Q: The target is acyl-CoA-binding domain-containing protein 6.

Target sequence: MGLKEEFEEHAEKVNTLTELPSNEDLLILYGLYKQAKFGPVDTSRPGMFSMKERAKWDAWKAVEGKSSEEAMNDYITKVKQLLEVAASKAST

Starting antibody Fv, numbered sequentially along each chain: VH: EVQLLESGGGLVQPGGSLRLTCATSGFTLSRSDTSWVRQAPGKGLEWVSSYDRFYEDYYYADSVKGRFTISRDNSKSTLSLHMNSLRAEDSALYFCAKSSLERKKGPRFTSWGQGTLVTVSS VL: DIQMTQSPSTLSASVGDRVTITCRASQSLSNLFAWYQQKPGKAPKLLIYTVSNLYSGVPSRFSGSGSGTEFTLTISSLQPDDFATYYCQHNYYGLSTFGQGTKVEIK

Computed backbone of the complex, before any changes:
């Protein structure tokens, strides 16, 4: 299985979580996902009336130095961690 | 039963603006991925824009980026496409569509409206 | 950008024929790949999702296969209801691309 296929598989797997990840984890996933798919952020930082959009932009900006492959690997790792935590909670 | 109904199409001059509305029922708009897809007369399907509910993010085709904006009103169960700086190339039948929310990110565009016609003519 | 080219653009066939439509991509694609049928004046209808899965209510004469840069839709024995235009589609988180379409006509 190639890296791109594994990345897309994990992007689908994260949708199987019964509870959404924390806002912090969602932003990490978002930034890595956008960097992996679209490269560095190419828009201006949103205005102060769009605090959620600003947080998303900041999360993407924070990883702009990663290559597509680095972002895919980090995304896969983060999803695996979230899935493992979710599985552990379900067993208790 | 899932239903989508587009409205707001019509004749508009180049450089003009238009707002399309998609009335939805039979599903929870806030928990669904939705898209706009267009088809010029006698031509193929062209994806225009999408909303992704997981990241709450909007995506646009390069051909419309910066000119079109989608929005949603969950309380009215409506999806809108705001079109500015319209060109002849934007003339098409505009469909709204919904994706299934299955575990394996199942089938794409499982439900479609009947479309609303936009004609951009000088 | 990913470009998808369908072949043939138009296909003339008779009832009972085996029909194969090919979609080739400009780069290797994931399995988030679908086929749609569209009749004149109607919205598209989903046939196949995730390369090879039949959508609910679709006749078993339809099948899909492929990987990488080449995907196919096959109709094992063409029926009168199958004269339509067919589109391939790839979806890559928030982005979607359609092929240009293949029109299947009566010979």
């Amino acid at each position: 299985m190639g890296l791109k296929e594994e990345f897309e598989e994990h992007a689908e797997k994260v949708n199987t979580l019964t509870e959404l990840p924390s806002n912090e984890d969602l932003l990490i996933l978002y930034g890595l996902y956008k960097q992996a798919k679209f490269g560095p952020v190419d828009t201006s930082r949103p205005g102060m009336f769009s605090m959620k959009e600003r947080a998303k932009w900041d999360a993407w900006k924070a990883v702009e130095g990663k290559s597509s492959e680095e972002a895919m690997n980090d995304y896969i790792t983060k999803v695996k961690q979230l899935l493992e935590v979710a599985a552990s909670k379900a067993s208790t | 039963e899932v239903q989508l109904l587009e409205s707001g199409g019509g004749l508009v001059q180049p450089g003009g603006s238009l707002r399309l509305t998609c009335a939805t029922s039979g599903f929870t708009l806030s928990r669904s991925d939705t898209s706009w897809v267009r088809q010029a007369p006698g031509k193929g399907l062209e994806w225009v824009s999408s909303y992704d509910r997981f990241y709450e993010d909007y995506y646009y085709a390069d051909s419309v980026k910066g000119r079109f904006t989608i929005s949603r009103d969950n309380s009215k169960s409506t999806l809108s496409l705001h079109m500015n700086s319209l060109r002849a190339e934007d003339s098409a039948l505009y469909f709204c569509a919904k994706s299934s929310l299955e575990r394996k990110k199942g089938p794409r565009f499982t439900s479609w409206g009947q479309g609303t016609l936009v004609t951009v003519s000088s | 950008d990913i470009q998808m080219t369908q072949s043939p653009s138009t296909l003339s066939a008779s009832v009972g024929d085996r029909v194969t439509i090919t979609c080739r991509a400009s780069q290797s694609l994931s399995n988030l790949f679908a086929w749609y049928q569209q009749k004149p004046g109607k919205a598209p209808k989903l046939l196949i999702y995730t390369v090879s899965n039949l959508y609910s209510g679709v006749p078993s004469r339809f099948s899909g296969s492929g990987s990488g840069t080449e995907f196919t839709l096959t109709i094992s024995s063409l029926q009168p209801d199958d004269f339509a235009t067919y589109y391939c589609q790839h979806n890559y988180y928030g982005l979607s691309t359609f092929g240009q379409g293949t029109k299947v006509e009566i010979k």

All structures and binding outcomes here come from computational prediction, not from measurement.

The first trial changes heavy-chain Phe54 to Tyr, Asp57 to Tyr and Lys104 to His, plus light-chain Leu95 to Tyr. On the target, Phe54 touches Val14, Leu20 and Leu26, Asp57 pairs with Lys34 and Lys56, Lys104 grazes Glu12, and Leu95 meets Phe38. What happens?

A: The set is predicted to weaken binding, so the starting design remains the current lead. No reliable pose emerges. Losing Asp57's salt bridges may contribute, but the four effects cannot be separated.

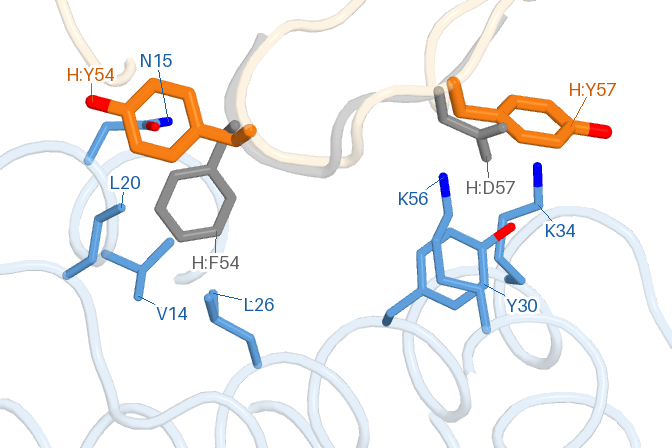
Heavy-chain Phe54 to Tyr and Asp57 to Tyr on the earlier pose, with old side chains gray, new ones orange and target residues, including Leu26 and Lys34, blue. Dashes in these pictures mark polar contacts in a single prediction; the description keeps to bonds found in a majority of the models.

Q: Next come heavy-chain Tyr55 to Thr and Asp57 to Tyr, with light-chain Ser30 to Lys and Tyr92 to Leu. Tyr55 lies against target Leu29, Tyr30 and Tyr33 and hydrogen-bonds to Tyr75, while both light-chain residues contact target Glu8.

A: Predicted binding weakens, and the pose is uncertain. Removing an aromatic ring and Asp57's charge together may strip CDR-H2 of its grip.

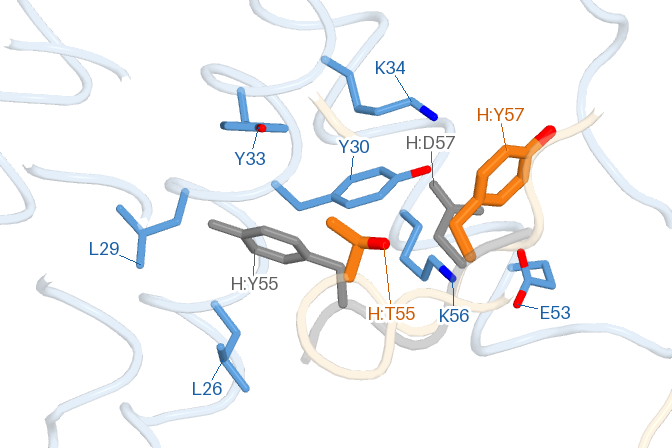
Heavy-chain Tyr55 to Thr and Asp57 to Tyr on the earlier pose, near target Tyr30, Tyr33 and Lys34.

Q: What about heavy-chain Asp33 to Asn, Phe54 to Ile and Arg103 to Leu, with light-chain Tyr93 to Phe? Asp33 has no stable contact, Phe54 occupies its hydrophobic patch, Arg103 skims target Glu12 and Thr16, and Tyr93 touches target Tyr33 and Lys37.

A: Together they are predicted to strengthen binding and become the current lead. The pose shifts: Asn33 hydrogen-bonds to target Asn15, Ile54 meets Val14 and Asn15, and Phe93 adds Phe7 and Glu8. Heavy-chain Arg53 gains hydrogen bonds to the target backbone at Asn15 and Leu17. This polar network may explain the gain, though no single substitution can be credited.

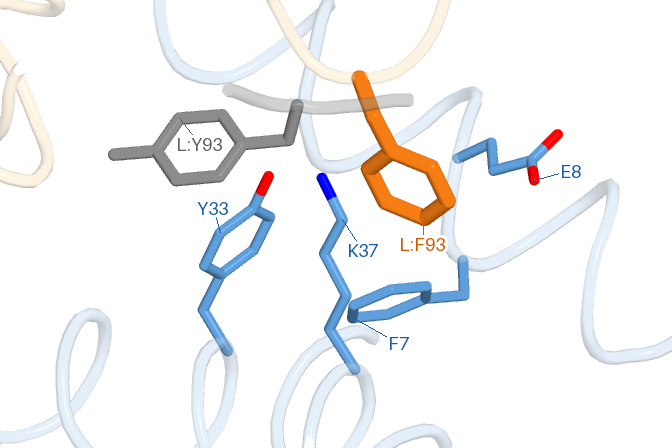
Light-chain Tyr93 to Phe with target Phe7, Glu8, Tyr33 and Lys37.

Q: Heavy-chain Asp57 now forms a salt bridge only with target Lys34. How does Asp57 to Glu fare?

A: It is predicted to strengthen binding and is carried forward. Glu57 pairs with both target Lys34 and Lys56 and hydrogen-bonds to Tyr30. The extra methylene probably gives the carboxylate the reach it needs in the shifted pose.

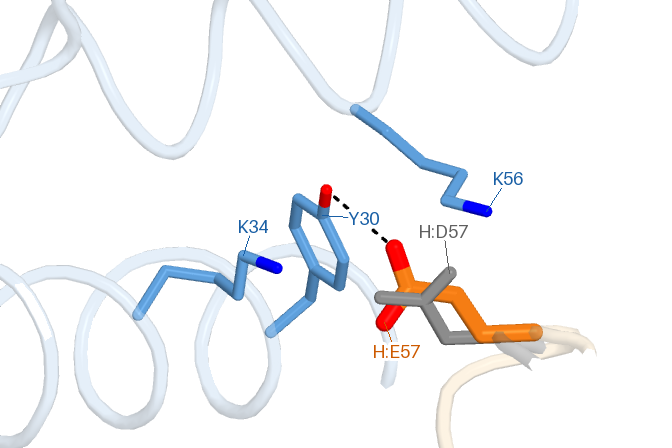
Heavy-chain Asp57 to Glu with target Tyr30, Lys34 and Lys56.

Q: And heavy-chain Tyr55 to Phe, which removes the hydroxyl bonded to target Tyr75?

A: That is predicted to weaken binding. The ring still rests against target Leu29, Tyr30 and Tyr33, but the Tyr75 bond is gone, suggesting that the hydroxyl matters beyond the ring's packing.

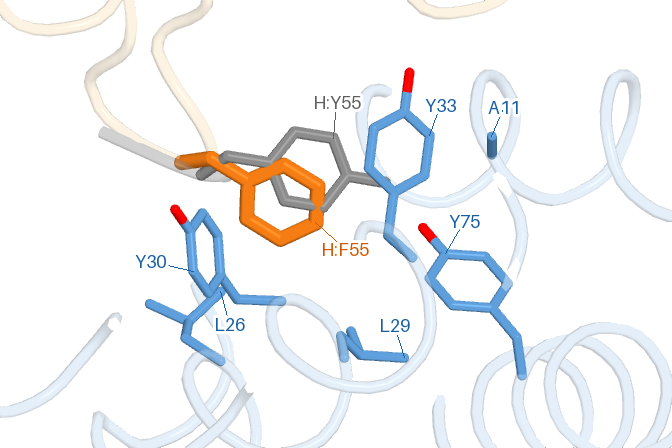
Heavy-chain Tyr55 to Phe with target Leu29, Tyr30, Tyr33 and Tyr75.

Q: Heavy-chain Arg53 hydrogen-bonds to target Asn15 and Leu17 and leans on Leu20. What does Arg53 to His do?

A: Predicted binding weakens sharply. His53 only brushes target Asn15 and Leu20. Histidine is probably too short, and has too few donors, to replace a guanidinium group reaching the target's backbone carbonyls.

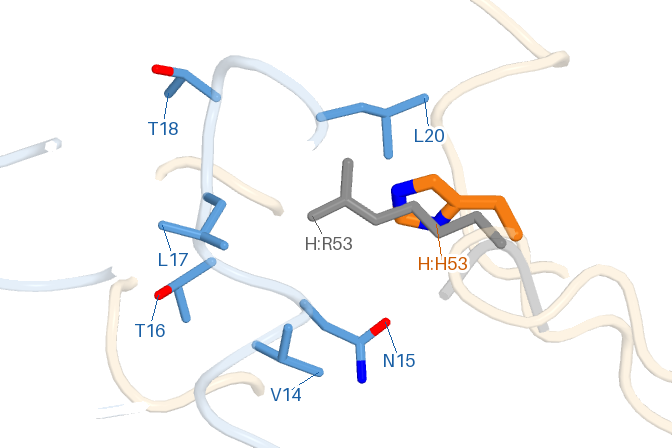
Heavy-chain Arg53 to His with target Asn15, Leu17 and Leu20.

Q: Heavy-chain Lys105, in CDR-H3, has no lasting contact in the current lead. What about Lys105 to Tyr?

A: Predicted binding is essentially unchanged, and the substitution is not kept. Tyr105 settles against target Lys13 and Thr16, but this added contact apparently contributes little.

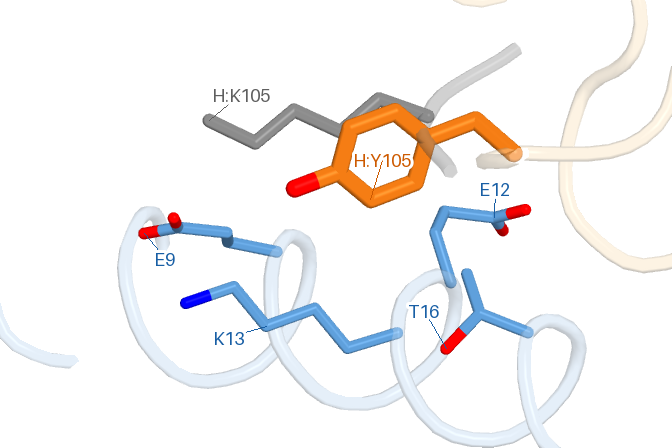
Heavy-chain Lys105 to Tyr with target Lys13 and Thr16.

Q: The next trial combines heavy-chain Arg31 to Phe, Tyr55 to Ser and Lys104 to Ile with light-chain Phe93 to Val. Arg31 touches target Leu20, Lys104 grazes Thr16, and both aromatic residues contact target Tyr33.

A: This is predicted to weaken binding greatly, with no dependable pose. Shrinking two interface rings at once is a plausible cause, though neither change is isolated.

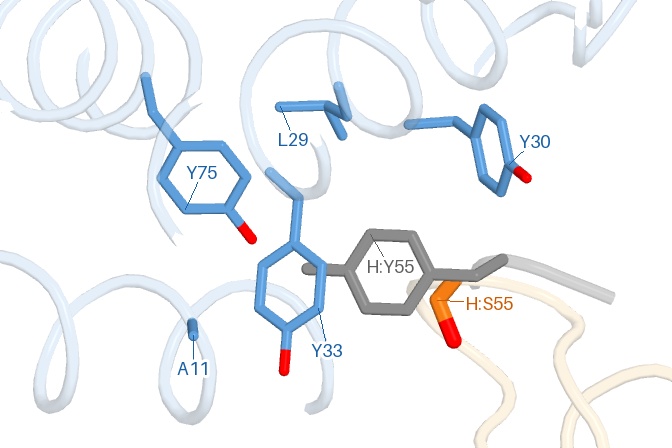
Heavy-chain Tyr55 to Ser on the earlier pose, near target Tyr30, Tyr33 and Tyr75.

Q: Heavy-chain Ile54 sits against target Val14, Asn15 and Leu26. What if Ile54 to Phe restores the original residue?

A: The reversal is predicted to weaken binding. Phe54 reaches target Leu20, Pro21 and Leu29, but heavy-chain Arg53 loses a hydrogen bond to Asn15 and Arg31 leaves Leu20. The larger ring seems to gain contacts at its neighbors' expense.

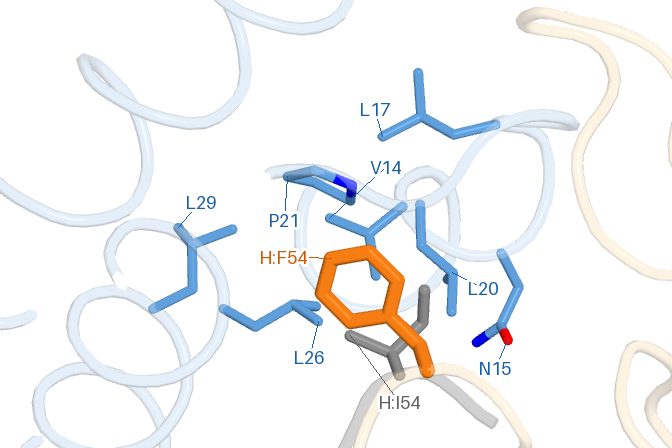
Heavy-chain Ile54 to Phe with target Val14, Leu20, Pro21 and Leu26.

Q: Consider heavy-chain Asn33 to Tyr, Arg53 to Ile and Leu101 to Asn, plus light-chain Phe93 to Leu. Asn33 and Arg53 bond to target Asn15, Leu101 skims it, and Phe93 touches target Phe7, Glu8, Tyr33 and Lys37.

A: The prediction is much weaker binding, without a trustworthy pose. Disrupting the bonds around target Asn15 would fit the earlier Arg53 result, but the other substitutions may share responsibility.

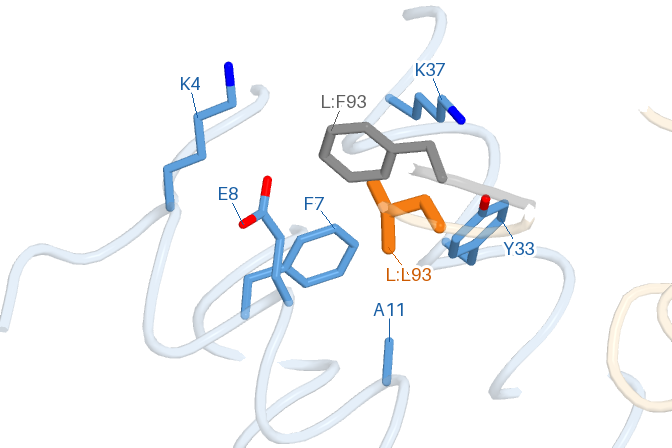
Light-chain Phe93 to Leu with target Phe7, Glu8, Tyr33 and Lys37.

Q: Light-chain Tyr92 makes only glancing contact with target Glu8. How does Tyr92 to Phe compare?

A: It probably weakens predicted binding and is not adopted. Phe92 lies more closely against target Glu8, and the contacts offer no clear explanation.

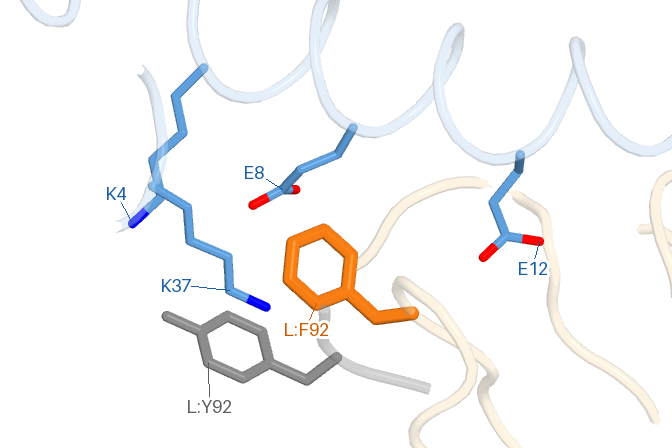
Light-chain Tyr92 to Phe with target Glu8 and Lys37.

Q: What of heavy-chain Ile54 to Gln and Tyr59 to Val, with light-chain Leu32 to Met and Phe93 to Val? On the target, Ile54 touches Val14 and Leu26, Leu32 meets Glu12, Phe93 rests on Tyr33, and Tyr59 brushes it.

A: Binding is predicted to weaken substantially, and no pose is convincing. A polar residue on a hydrophobic patch and the loss of Phe93's ring could both contribute.

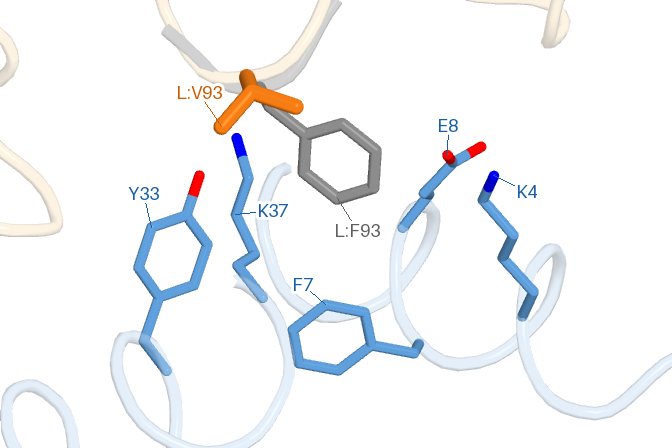
Light-chain Phe93 to Val on the earlier pose, near target Phe7, Tyr33 and Lys37.

Q: Heavy-chain Glu57 pairs with target Lys34 and Lys56. What follows from Glu57 to Arg?

A: This lone substitution is predicted to weaken binding severely, leaving no reliable pose. A positive charge facing two lysines likely turns attraction into repulsion.

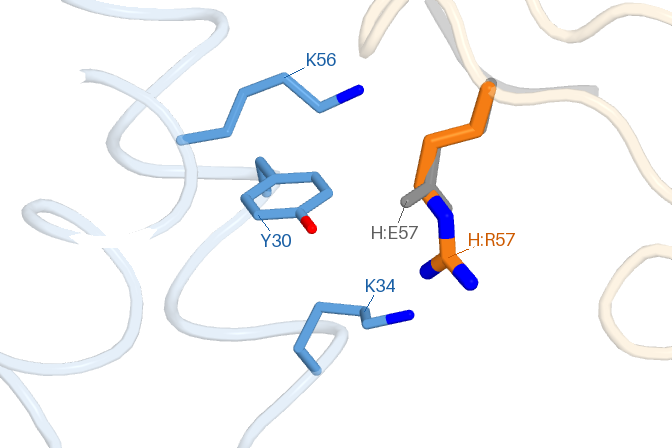
Heavy-chain Glu57 to Arg on the earlier pose, near target Tyr30, Lys34 and Lys56.

Q: In CDR-H3, heavy-chain Glu102 has no persistent contact and Lys104 just reaches target Thr16. What about Glu102 to Lys with Lys104 to Gly?

A: The pair is predicted to strengthen binding greatly and becomes the current lead. Gly104's backbone hydrogen-bonds to target Thr16, Lys102 grazes Thr16 and Thr18, and heavy-chain Leu101 now meets Thr18. Glycine's flexibility may let the loop settle closer, though the two effects are not separated.

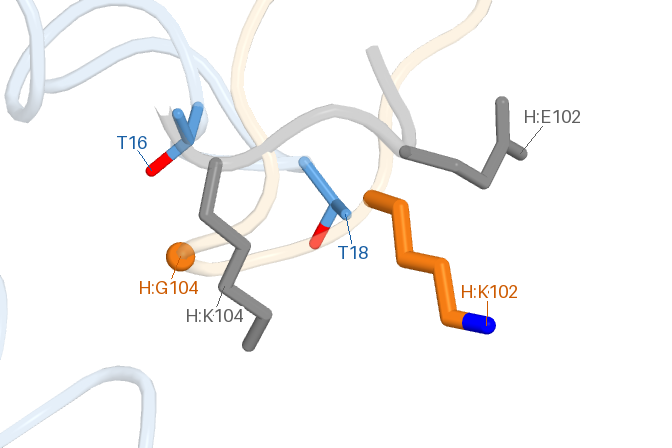
Heavy-chain Lys104 to Gly and Glu102 to Lys with target Thr16 and Thr18.

Q: Next are light-chain Leu29 to Ile and Leu32 to Phe. Leu29 makes no regular target contact, while Leu32 touches target Glu12.

A: They are predicted to weaken binding. Their own contacts stay the same, but heavy-chain Asp52 loses its bond to target Asn15, and Leu103 leaves target Leu17 and Ala86. Added bulk may nudge the whole binder.

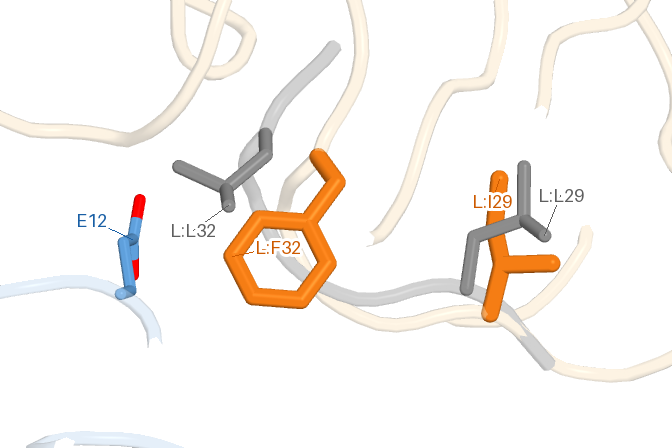
Light-chain Leu32 to Phe and Leu29 to Ile near target Glu12, with the old binder laid onto the new pose.

Q: Heavy-chain Ile54 still touches target Val14, Asn15 and Leu26. How does Ile54 to Phe fare alongside the altered CDR-H3?

A: Here it is predicted to weaken binding markedly. The ring again reaches target Leu20, Pro21 and Leu29, and now both heavy-chain Asp52 and Arg53 lose hydrogen bonds to target Asn15. Compact isoleucine appears to leave that network intact.

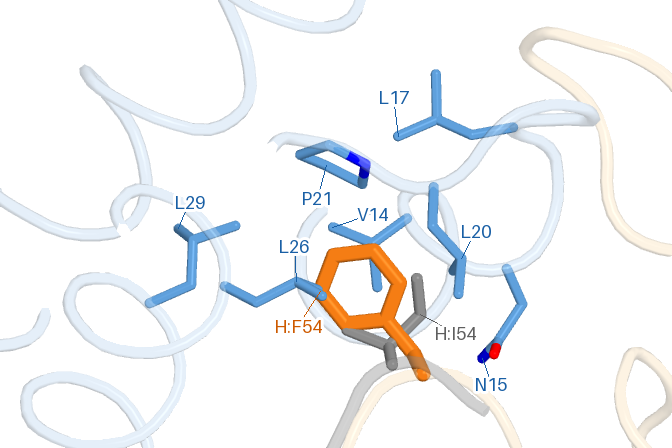
Heavy-chain Ile54 to Phe with target Val14, Asn15, Leu20 and Leu26.

Q: Heavy-chain Leu101 rests on target Thr18. What about Leu101 to Pro?

A: It is predicted to strengthen binding and joins the current lead. Pro101 touches both target Thr16 and Thr18. Heavy-chain Leu103 gains a backbone-to-backbone hydrogen bond with Thr16, and Tyr55 bonds to the backbone of target Ala11. Proline may hold CDR-H3 in a shape suited to this surface.

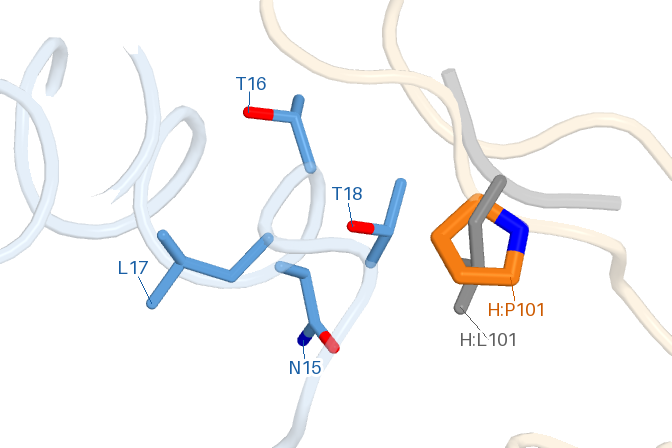
Heavy-chain Leu101 to Pro with target Thr16 and Thr18.

Q: Heavy-chain Asp52 hydrogen-bonds to target Asn15. What does Asp52 to Leu do?

A: It is predicted to weaken binding considerably. Leu52 cannot form that bond and scarcely reaches Asn15. Heavy-chain Ile54, Tyr55 and Glu57 each lose a contact too, suggesting that Asp52 helps position CDR-H2.

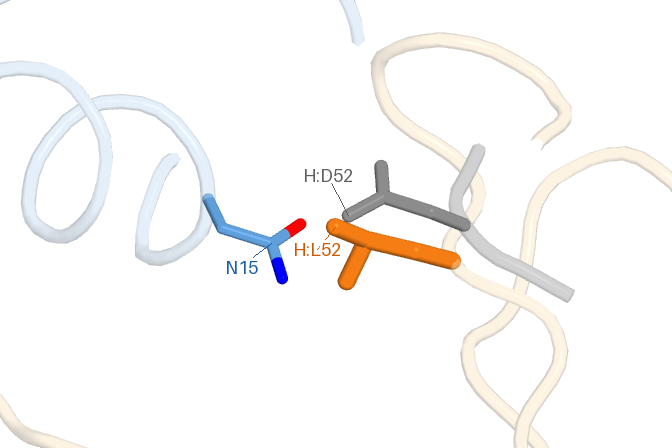
Heavy-chain Asp52 to Leu with target Asn15.

Q: Which design is best overall?

A: The lead that gained Pro101, predicted to bind far more strongly than the start. It carries heavy-chain Asn33, Ile54, Glu57, Pro101, Lys102, Leu103 and Gly104, plus light-chain Phe93.

Its sequence: VH: EVQLLESGGGLVQPGGSLRLTCATSGFTLSRSNTSWVRQAPGKGLEWVSSYDRIYEEYYYADSVKGRFTISRDNSKSTLSLHMNSLRAEDSALYFCAKSSPKLGKGPRFTSWGQGTLVTVSS VL: DIQMTQSPSTLSASVGDRVTITCRASQSLSNLFAWYQQKPGKAPKLLIYTVSNLYSGVPSRFSGSGSGTEFTLTISSLQPDDFATYYCQHNYFGLSTFGQGTKVEIK

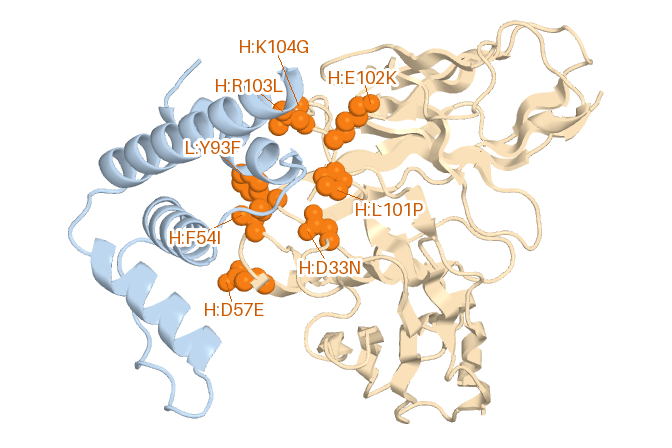
The final complex, with the target pale blue, the binder pale orange and side chains that differ from the start as orange spheres.

Q: What does this target want from a binder?

A: The predictions favor polar partners around target Asn15, supplied by heavy-chain Asn33, Asp52 and Arg53, with the long arginine also reaching the target backbone. Beside them, heavy-chain position 54 suits a compact hydrophobic residue against target Val14 and Leu26. Position 55 suits tyrosine, with its ring on target Tyr30 and Tyr33 and its hydroxyl bonded to Tyr75. Position 57 suits an acid, preferably glutamate, facing target Lys34.

In CDR-H3, they favor Pro101 and the Lys102 and Gly104 pairing, with the loop's backbone bonding to target Thr16 and Leu103 against target Leu17, Ala86 and Ala87. Light-chain Phe93 covers target Glu8 and Ala11, though its contribution is never isolated.

They disfavor a positive charge at heavy-chain 57, a bulky ring at 54 in this pose, removing Tyr55's hydroxyl, and trading the hydrogen bonds around target Asn15 for extra hydrophobic contact.